# Fitting an antibody to mouse ubiquitin-like protein 3

This site on mouse ubiquitin-like protein 3 posed a problem of mixed chemistry: nonpolar side chains on its strands lay beside loops bearing arginines. Burying nonpolar surface generally favors binding, but taking water away from a charge is costly unless a polar partner replaces it. An antibody Fv had to accommodate both kinds of surface at once.

Target sequence: MSSHVPADMINLRLILVSGKTKEFLFSPNDSASDIAKHVYDNWPMDWEEEQVSSPNILRLIYQGRFLHGNVTLGALKLPFGKTTVMHLVARETLPEPNSQGQRNREKTGESNCC

Starting Fv: VH: EVQLVESGAEVKKPGSSVKVSCKASGYNFKLHAIHWVRQAPGQGLEWMGGIIILINAQYYAQKFQGRVTITADESTSTAYMELSSLRSEDTAVYYCARLNYGDEPDDDVWGQGTTVTVSS VL: QSALTQPASVSGSLGQSVTISCTGTSSDVGGYNYVSWYQQHPGKAPNLMIYETTRGSGVSNRFSGSKSGNTASLTISGLQAEDEADYYCSSNATNTPWVFGGGTKLTVL

Predicted complex (target, then binder):
Amino acid sequence: MSSHVPADMINLRLILVSGKTKEFLFSPNDSASDIAKHVYDNWPMDWEEEQVSSPNILRLIYQGRFLHGNVTLGALKLPFGKTTVMHLVARETLPEPNSQGQRNREKTGESNCC
Amino acid sequence: EVQLVESGAEVKKPGSSVKVSCKASGYNFKLHAIHWVRQAPGQGLEWMGGIIILINAQYYAQKFQGRVTITADESTSTAYMELSSLRSEDTAVYYCARLNYGDEPDDDVWGQGTTVTVSS
Amino acid sequence: QSALTQPASVSGSLGQSVTISCTGTSSDVGGYNYVSWYQQHPGKAPNLMIYETTRGSGVSNRFSGSKSGNTASLTISGLQAEDEADYYCSSNATNTPWVFGGGTKLTVL
Repeated sequence: MSSHVPADMINLRLILVSGKTKEFLFSPNDSASDIAKHVYDNWPMDWEEEQVSSPNILRLIYQGRFLHGNVTLGALKLPFGKTTVMHLVARETLPEPNSQGQRNREKTGESNCC
Repeated sequence: EVQLVESGAEVKKPGSSVKVSCKASGYNFKLHAIHWVRQAPGQGLEWMGGIIILINAQYYAQKFQGRVTITADESTSTAYMELSSLRSEDTAVYYCARLNYGDEPDDDVWGQGTTVTVSS
Repeated sequence: QSALTQPASVSGSLGQSVTISCTGTSSDVGGYNYVSWYQQHPGKAPNLMIYETTRGSGVSNRFSGSKSGNTASLTISGLQAEDEADYYCSSNATNTPWVFGGGTKLTVL
């Protein structure tokens, strides 16, 4: 008996370069960036060796392309109630040359919210 | 500097195979895809296939399915395209290219092109 | 067979503007598929000019891209002699990660 995927949700099976997999439920309004952050914040225990330093270096690969962070699952016309396979990989983004500002414009700003 | 350097020109007989190499330098090879695009004399660009190296996944245009094999060797930063059962219509310039789209802006990088001539 | 249709040729005078069209379907140009534009001079490899509506680094602001429905457009303003080249659109497709249009030869008069 398969686990039922809700009719209004999209089930993603994410595959790491290591071959490890995990399934997550998302709504059609979730973007590739939202998915990366969610997975980062809920990092599976058995993925410890693949831990990344920031959600910002995570990328989704679907149908031969890296997804832009703003692309939503609804925009990809993914089927509801079914499992879609994507790869989740780490792809480093180098800092801008000559950067003057703090590097806390990303995730670390959350931890300093007091 | 970021470069893709292809192997030299080839003259082949019908029915044989050709394998073109594409050596990358100046960037982290495995973090990008490599695509193969050909151009027959006086004709347009034709995508043949590509490989996402990090996950070792190959994608082929339907026209070439069964005749083309695309591989990569991470230890040498080299991609390969092999086209079998050659015909005179396969006479073309074969480009390898690093094409980035759908995630972050990067400049495209194209090889210089490899001329393959198929004649009896 | 390419699914992306471009005019075979367009022409314009120095200083004028031209628009090159790229028509496909909801499976390649329409919807959420990204369209790119390439310039190719004779004997040279193609060069990326536009990714969707974004110009590549170093590409003149005389080049712009747009998309409406199942048609993408490349507009070149202030035509210069060096703009004479072949232009190709490309996109992802549902069944193929990549496809090119047939190409358009731009002649600058």

Every effect described here came from a computer model's assessment of a predicted interface, so neither structures nor outcomes were measured. Numbering is sequential along each chain. Each variant was compared with the parent sequence, meaning the best design up to that point.

## 1. Heavy-chain Y59S

Heavy-chain Y59 rested against target Q63 and G64. Given Y59S, predicted binding probably dropped, and the parent sequence was kept. In a shifted pose, serine hydrogen-bonded to the backbone of target G64, which may not have made up for the lost ring.

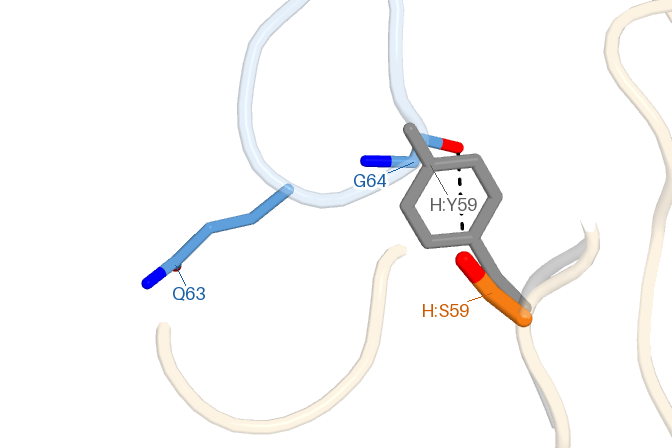
Heavy-chain Y59S near target Q63 and G64, with the old side chain gray, the new one orange and target residues blue. The close-ups each come from a single predicted structure, whose polar contacts are dashed; a bond that most other predictions lack is treated as absent in the text.

## 2. Heavy-chain D103P

Heavy-chain D103 formed a salt bridge with target R91. With D103P, the antibody was predicted, with some doubt, to bind worse, and the substitution was dropped. Proline lay against target F66 and H68, but the bridge was gone and heavy-chain I55 left target I61. Proline's rigidity may have moved the loop unfavorably.

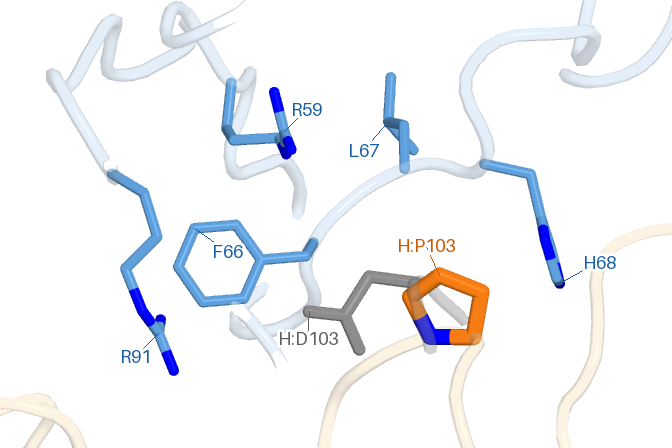
Heavy-chain D103P with target F66, H68 and R91.

## 3. Heavy-chain Y101V, light-chain Y32F and N92Q

Heavy-chain Y101 grazed target F66, while light-chain Y32 and N92 touched target A75 and R65, respectively. Taking on all three substitutions brought essentially no change in predicted binding, so none was kept. Valine met target F66 and R91, phenylalanine covered R65, V71, A75 and L76, and glutamine added a backbone hydrogen bond to R65. The added contacts did not explain the level result.

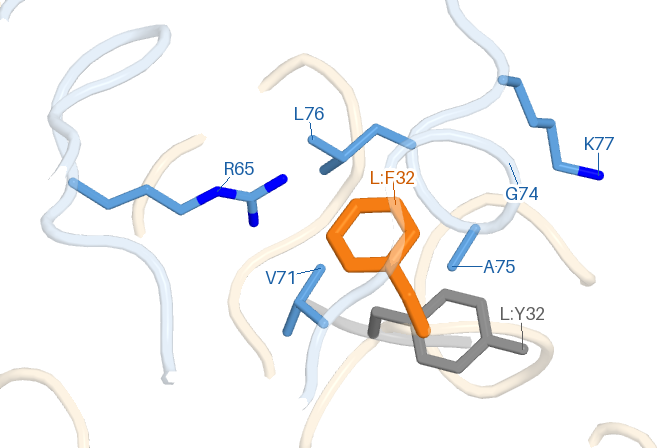
Light-chain Y32F with target R65, V71, A75 and L76.

## 4. Heavy-chain I55V

Heavy-chain I55 sat against target strand residues I61 and H87. Modelled binding fell with I55V, so isoleucine stayed. Valine, one carbon smaller, still touched target H87 in a shifted pose but lost I61, suggesting that reach mattered on this patch.

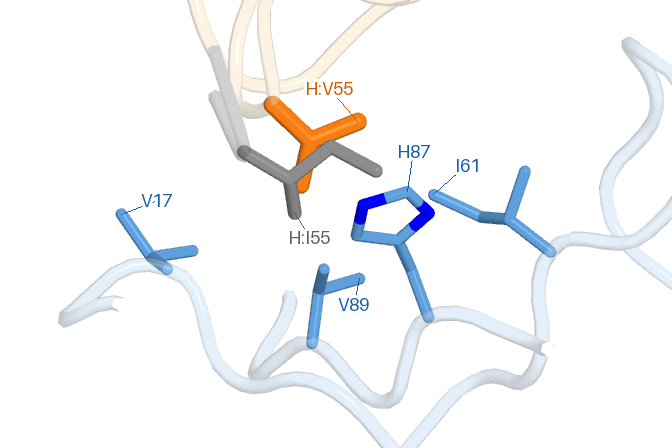
Heavy-chain I55V with target I61 and H87.

## 5. Heavy-chain L31S, I52N and E104D

In the heavy chain, the L31 backbone hydrogen-bonded to target R91, I52 covered target I61, G64 and F66, and E104 paired with target R59. Given these substitutions, the antibody was expected to bind far worse, and they were discarded. No reliable pose emerged. Placing polar asparagine on a nonpolar patch was a plausible cause, though it was not tested alone.

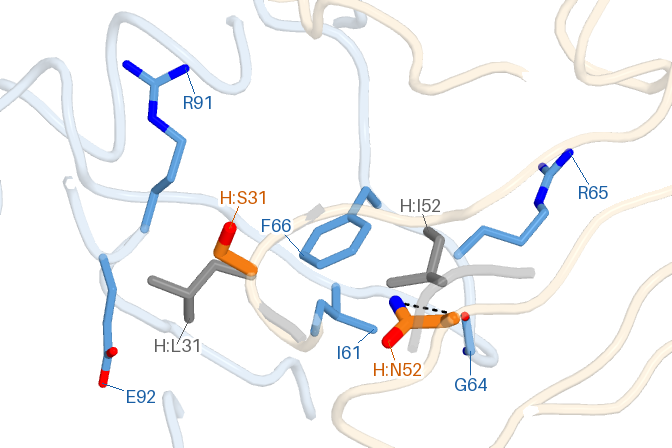
Heavy-chain I52N and L31S with target I61, F66 and R91.

## 6. Heavy-chain H32Y

Heavy-chain H32 hydrogen-bonded to target R91. The predicted result of H32Y was an improvement in binding, and this variant became the parent sequence. The pose shifted, and tyrosine settled against target T93. Its larger ring may have fitted this loop better than histidine did.

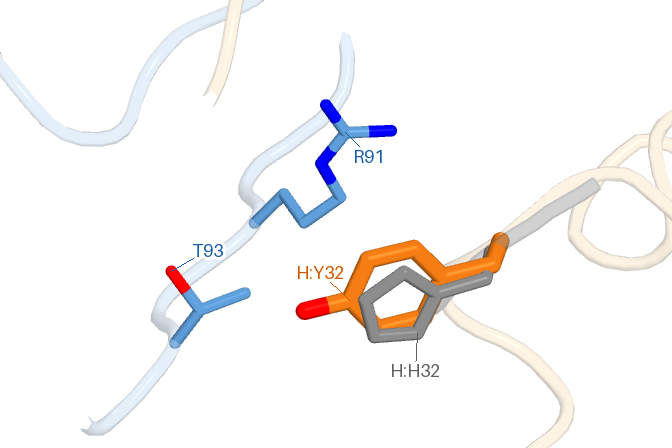
Heavy-chain H32Y with target R91 and T93.

## 7. Heavy-chain I52L and I55L, light-chain G56A

Heavy-chain I52 and I55 both touched target I61 and neighboring residues, whereas light-chain G56 had no consistent partner. Computed binding dropped sharply with the three substitutions, and the parent sequence stood. The antibody could not be placed with confidence. Leucine matches isoleucine in size but branches differently, so shape may have mattered, although the lost glycine could also have contributed.

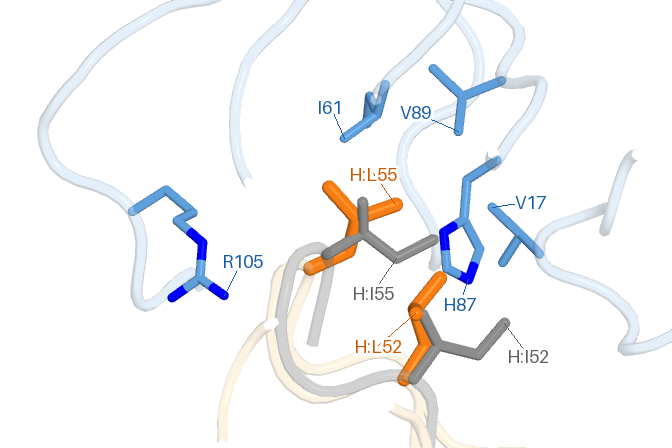
Heavy-chain I52L and I55L with target I61, H87 and V89.

## 8. Heavy-chain L54I

Heavy-chain L54 contacted target V17 and V89. With L54I, the antibody was predicted to bind about as well as before, leaving the parent sequence unchanged. Isoleucine touched both valines despite a shift in pose, so this position appeared to tolerate either branching pattern.

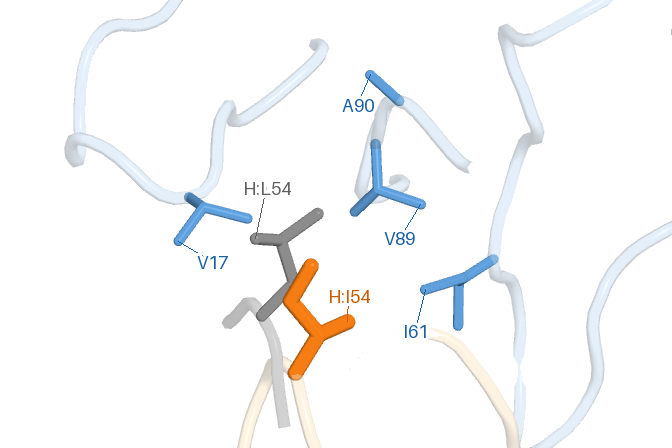
Heavy-chain L54I with target V17 and V89.

## 9. Light-chain N92E

Light-chain N92 leaned on target R65. Taking on N92E led to a predicted loss of binding, so asparagine remained. Glutamate formed a salt bridge with target R65 and a hydrogen bond to H68. However, the pose moved, breaking the heavy-chain L31 bond to target R91 and parting heavy-chain Y32 and Y59 from target T93 and Q63. Those losses may have outweighed the attractive local pairing.

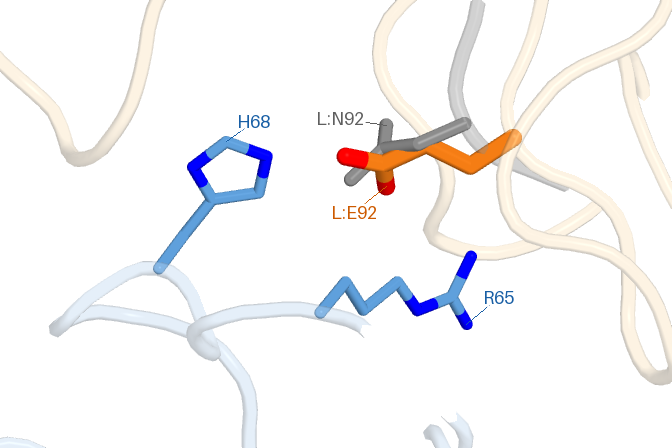
Light-chain N92E with target R65 and H68.

## 10. Heavy-chain L31D and Y59S, light-chain A93E

Heavy-chain L31 contacted target R91, heavy-chain Y59 covered target Q63 and G64, and light-chain A93 brushed target R65. Predicted binding fell steeply with this set, which was rejected. No trustworthy pose was available to explain why. Y59S had already looked unfavorable alone, and adding acids near arginines evidently did not rescue it.

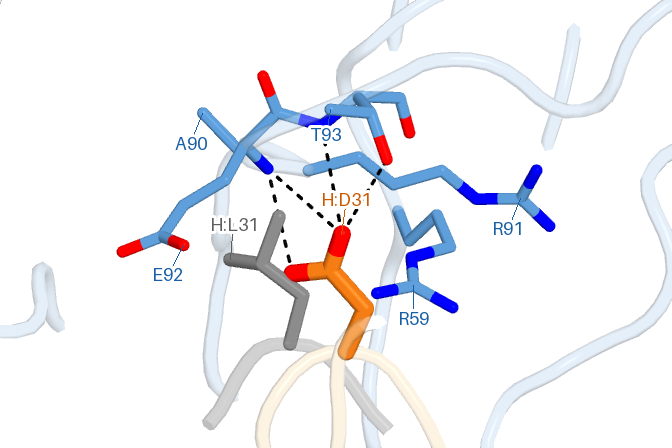
Heavy-chain L31D with target R59, R91 and E92.

## 11. Heavy-chain D103P and E104N

In this parent sequence, heavy-chain D103 only skimmed target R59, L67 and H68, while heavy-chain E104 formed salt bridges with target R59 and R91. Given both substitutions, the antibody was expected to bind much worse, and neither was kept. The pose was uncertain. Removing both acids plausibly left the arginines without partners, and proline may have added strain.

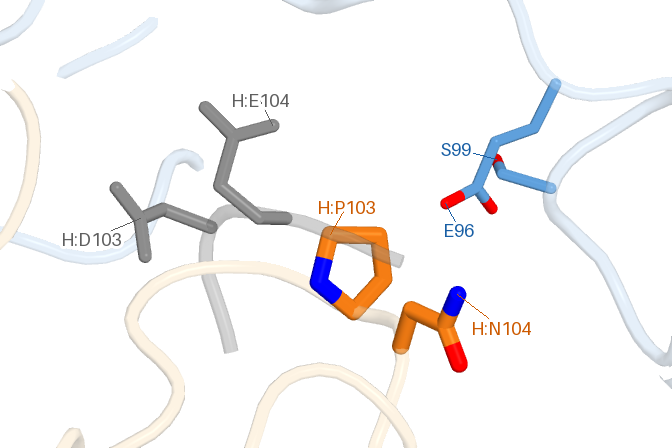
Heavy-chain D103P and E104N with target E96 and S99.

## 12. Heavy-chain G102T, light-chain Y32V and G58R

The heavy-chain G102 backbone hydrogen-bonded to target H68, light-chain Y32 touched target A75, and light-chain G58 grazed target R103. The modelled result of replacing all three was a large loss of binding, so the parent sequence stayed. Without a dependable pose, lost flexibility, a missing ring and charge repulsion all remained possible causes.

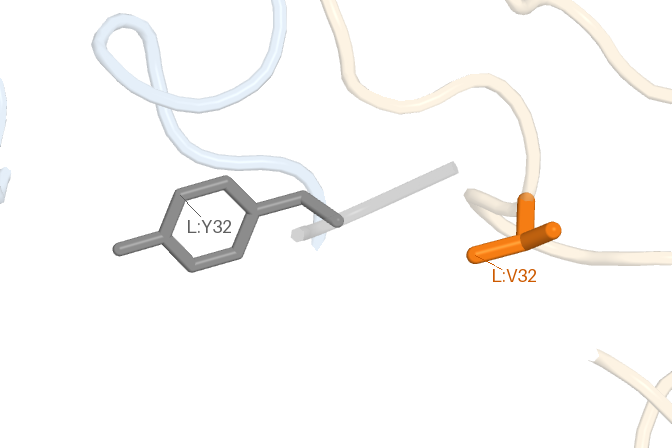
Close-up of light-chain Y32V.

## 13. Heavy-chain Y27H, light-chain T94D

Heavy-chain Y27 and light-chain T94 made glancing contact with target E96 and Q63, respectively. Predicted binding dropped with this pair, and it was set aside. Neither new residue held a steady contact, and the shifted antibody lost contacts with target G64, R91 and T93 while gaining others. Peripheral residues may thus have influenced how the whole Fv sat.

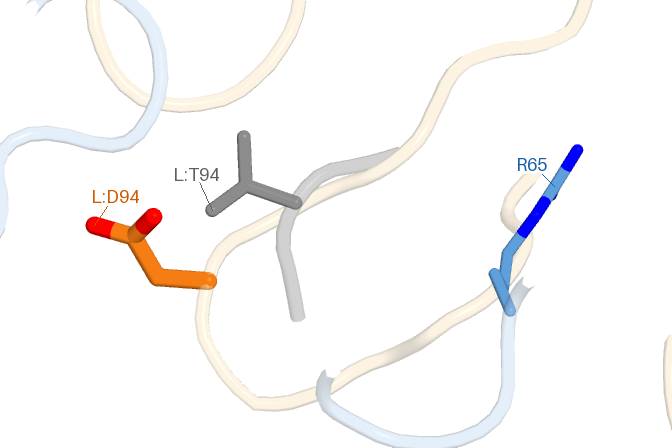
Light-chain T94D with target R65.

## 14. Heavy-chain L31S and L54I

Heavy-chain L31 lay against target R91 and bonded to it through the backbone, while heavy-chain L54 touched target V17 and V89. Given both substitutions, the antibody was predicted to bind better, and it became the parent sequence. In an adjusted pose, serine hydrogen-bonded to the backbone of target E92, and isoleucine kept both valine contacts. Because L54I alone had been neutral in the same parent, serine probably supplied the gain, alone or in concert with it. Its companions in variant 5 may have masked that benefit.

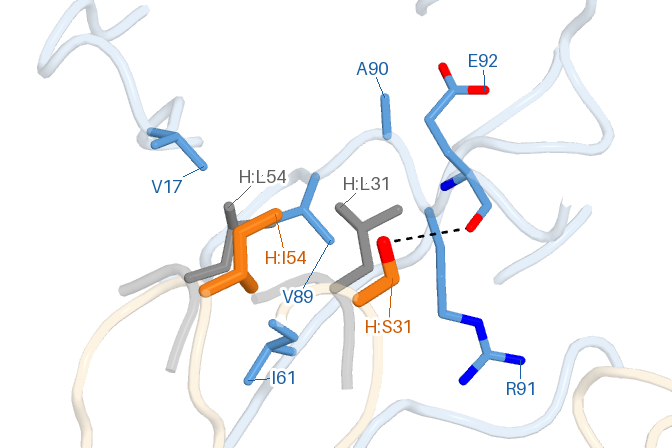
Heavy-chain L31S and L54I with target V17, V89, R91 and E92.

## 15. Heavy-chain I52M and D103M, light-chain P97Q

Heavy-chain I52 covered target I61, G64, R65 and F66, heavy-chain D103 paired with target R91, and light-chain P97 touched target G64. Taking on these substitutions improved predicted binding, and all were carried forward. Heavy-chain M52 kept the same partners, heavy-chain M103 met target F66, and light-chain Q97 had no stable contact. As the pose shifted, light-chain Y32 and N33 gained contacts with target R65, while heavy-chain I54 left target V17. Flexible methionines may have fitted well around target F66, but no single substitution could be credited.

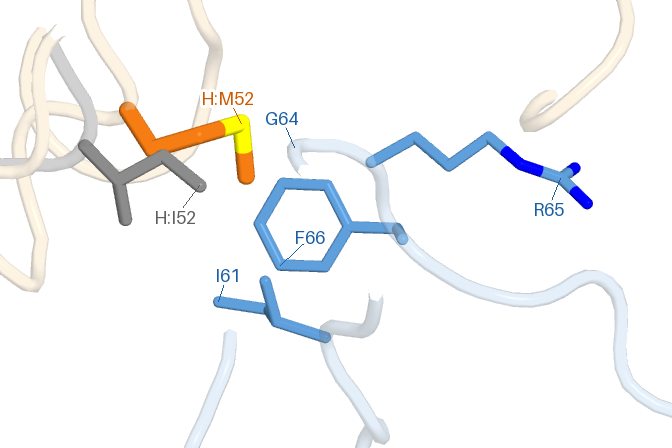
Heavy-chain I52M with target I61, G64, R65 and F66.

## What the predictions favored

Variant 15 was the best overall, with far better predicted binding than the start. It carried heavy-chain L31S, H32Y, I52M, L54I and D103M, plus light-chain P97Q.

Final Fv: VH: EVQLVESGAEVKKPGSSVKVSCKASGYNFKSYAIHWVRQAPGQGLEWMGGIMIIINAQYYAQKFQGRVTITADESTSTAYMELSSLRSEDTAVYYCARLNYGMEPDDDVWGQGTTVTVSS VL: QSALTQPASVSGSLGQSVTISCTGTSSDVGGYNYVSWYQQHPGKAPNLMIYETTRGSGVSNRFSGSKSGNTASLTISGLQAEDEADYYCSSNATNTQWVFGGGTKLTVL

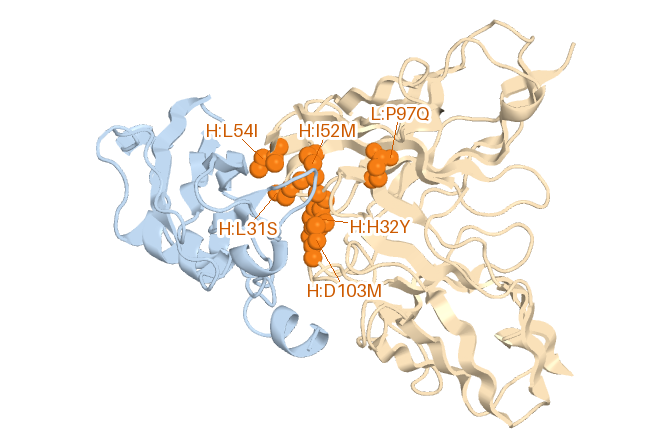
The final complex, with the target pale blue, the antibody pale orange and side chains that differ from the start as orange spheres.

The predictions favored nonpolar side chains at heavy-chain 52, 54 and 55 over target I61, F66, H87 and V89, with isoleucine preferred to valine at 55. Along target R91 to T93, they favored a small hydrogen-bonding residue at heavy-chain 31 and tyrosine at 32. Heavy-chain E104 supplied a countercharge for target R91, and with it present, methionine was accommodated at 103. Tyrosine was probably preferable to serine at heavy-chain 59, against target G64. On the light-chain side, aromatic residues at 32 and 34 and polar N33 engaged the target from R65 to L76, although their individual worth was not isolated.

The predictions argued against proline at heavy-chain 103 and glutamate at light-chain 92. They also disfavored combinations that replaced heavy-chain E104 or G102, or put asparagine or leucine at heavy-chain 52. A new salt bridge or hydrogen bond was not enough to improve predicted binding unless the rest of the interface accommodated it.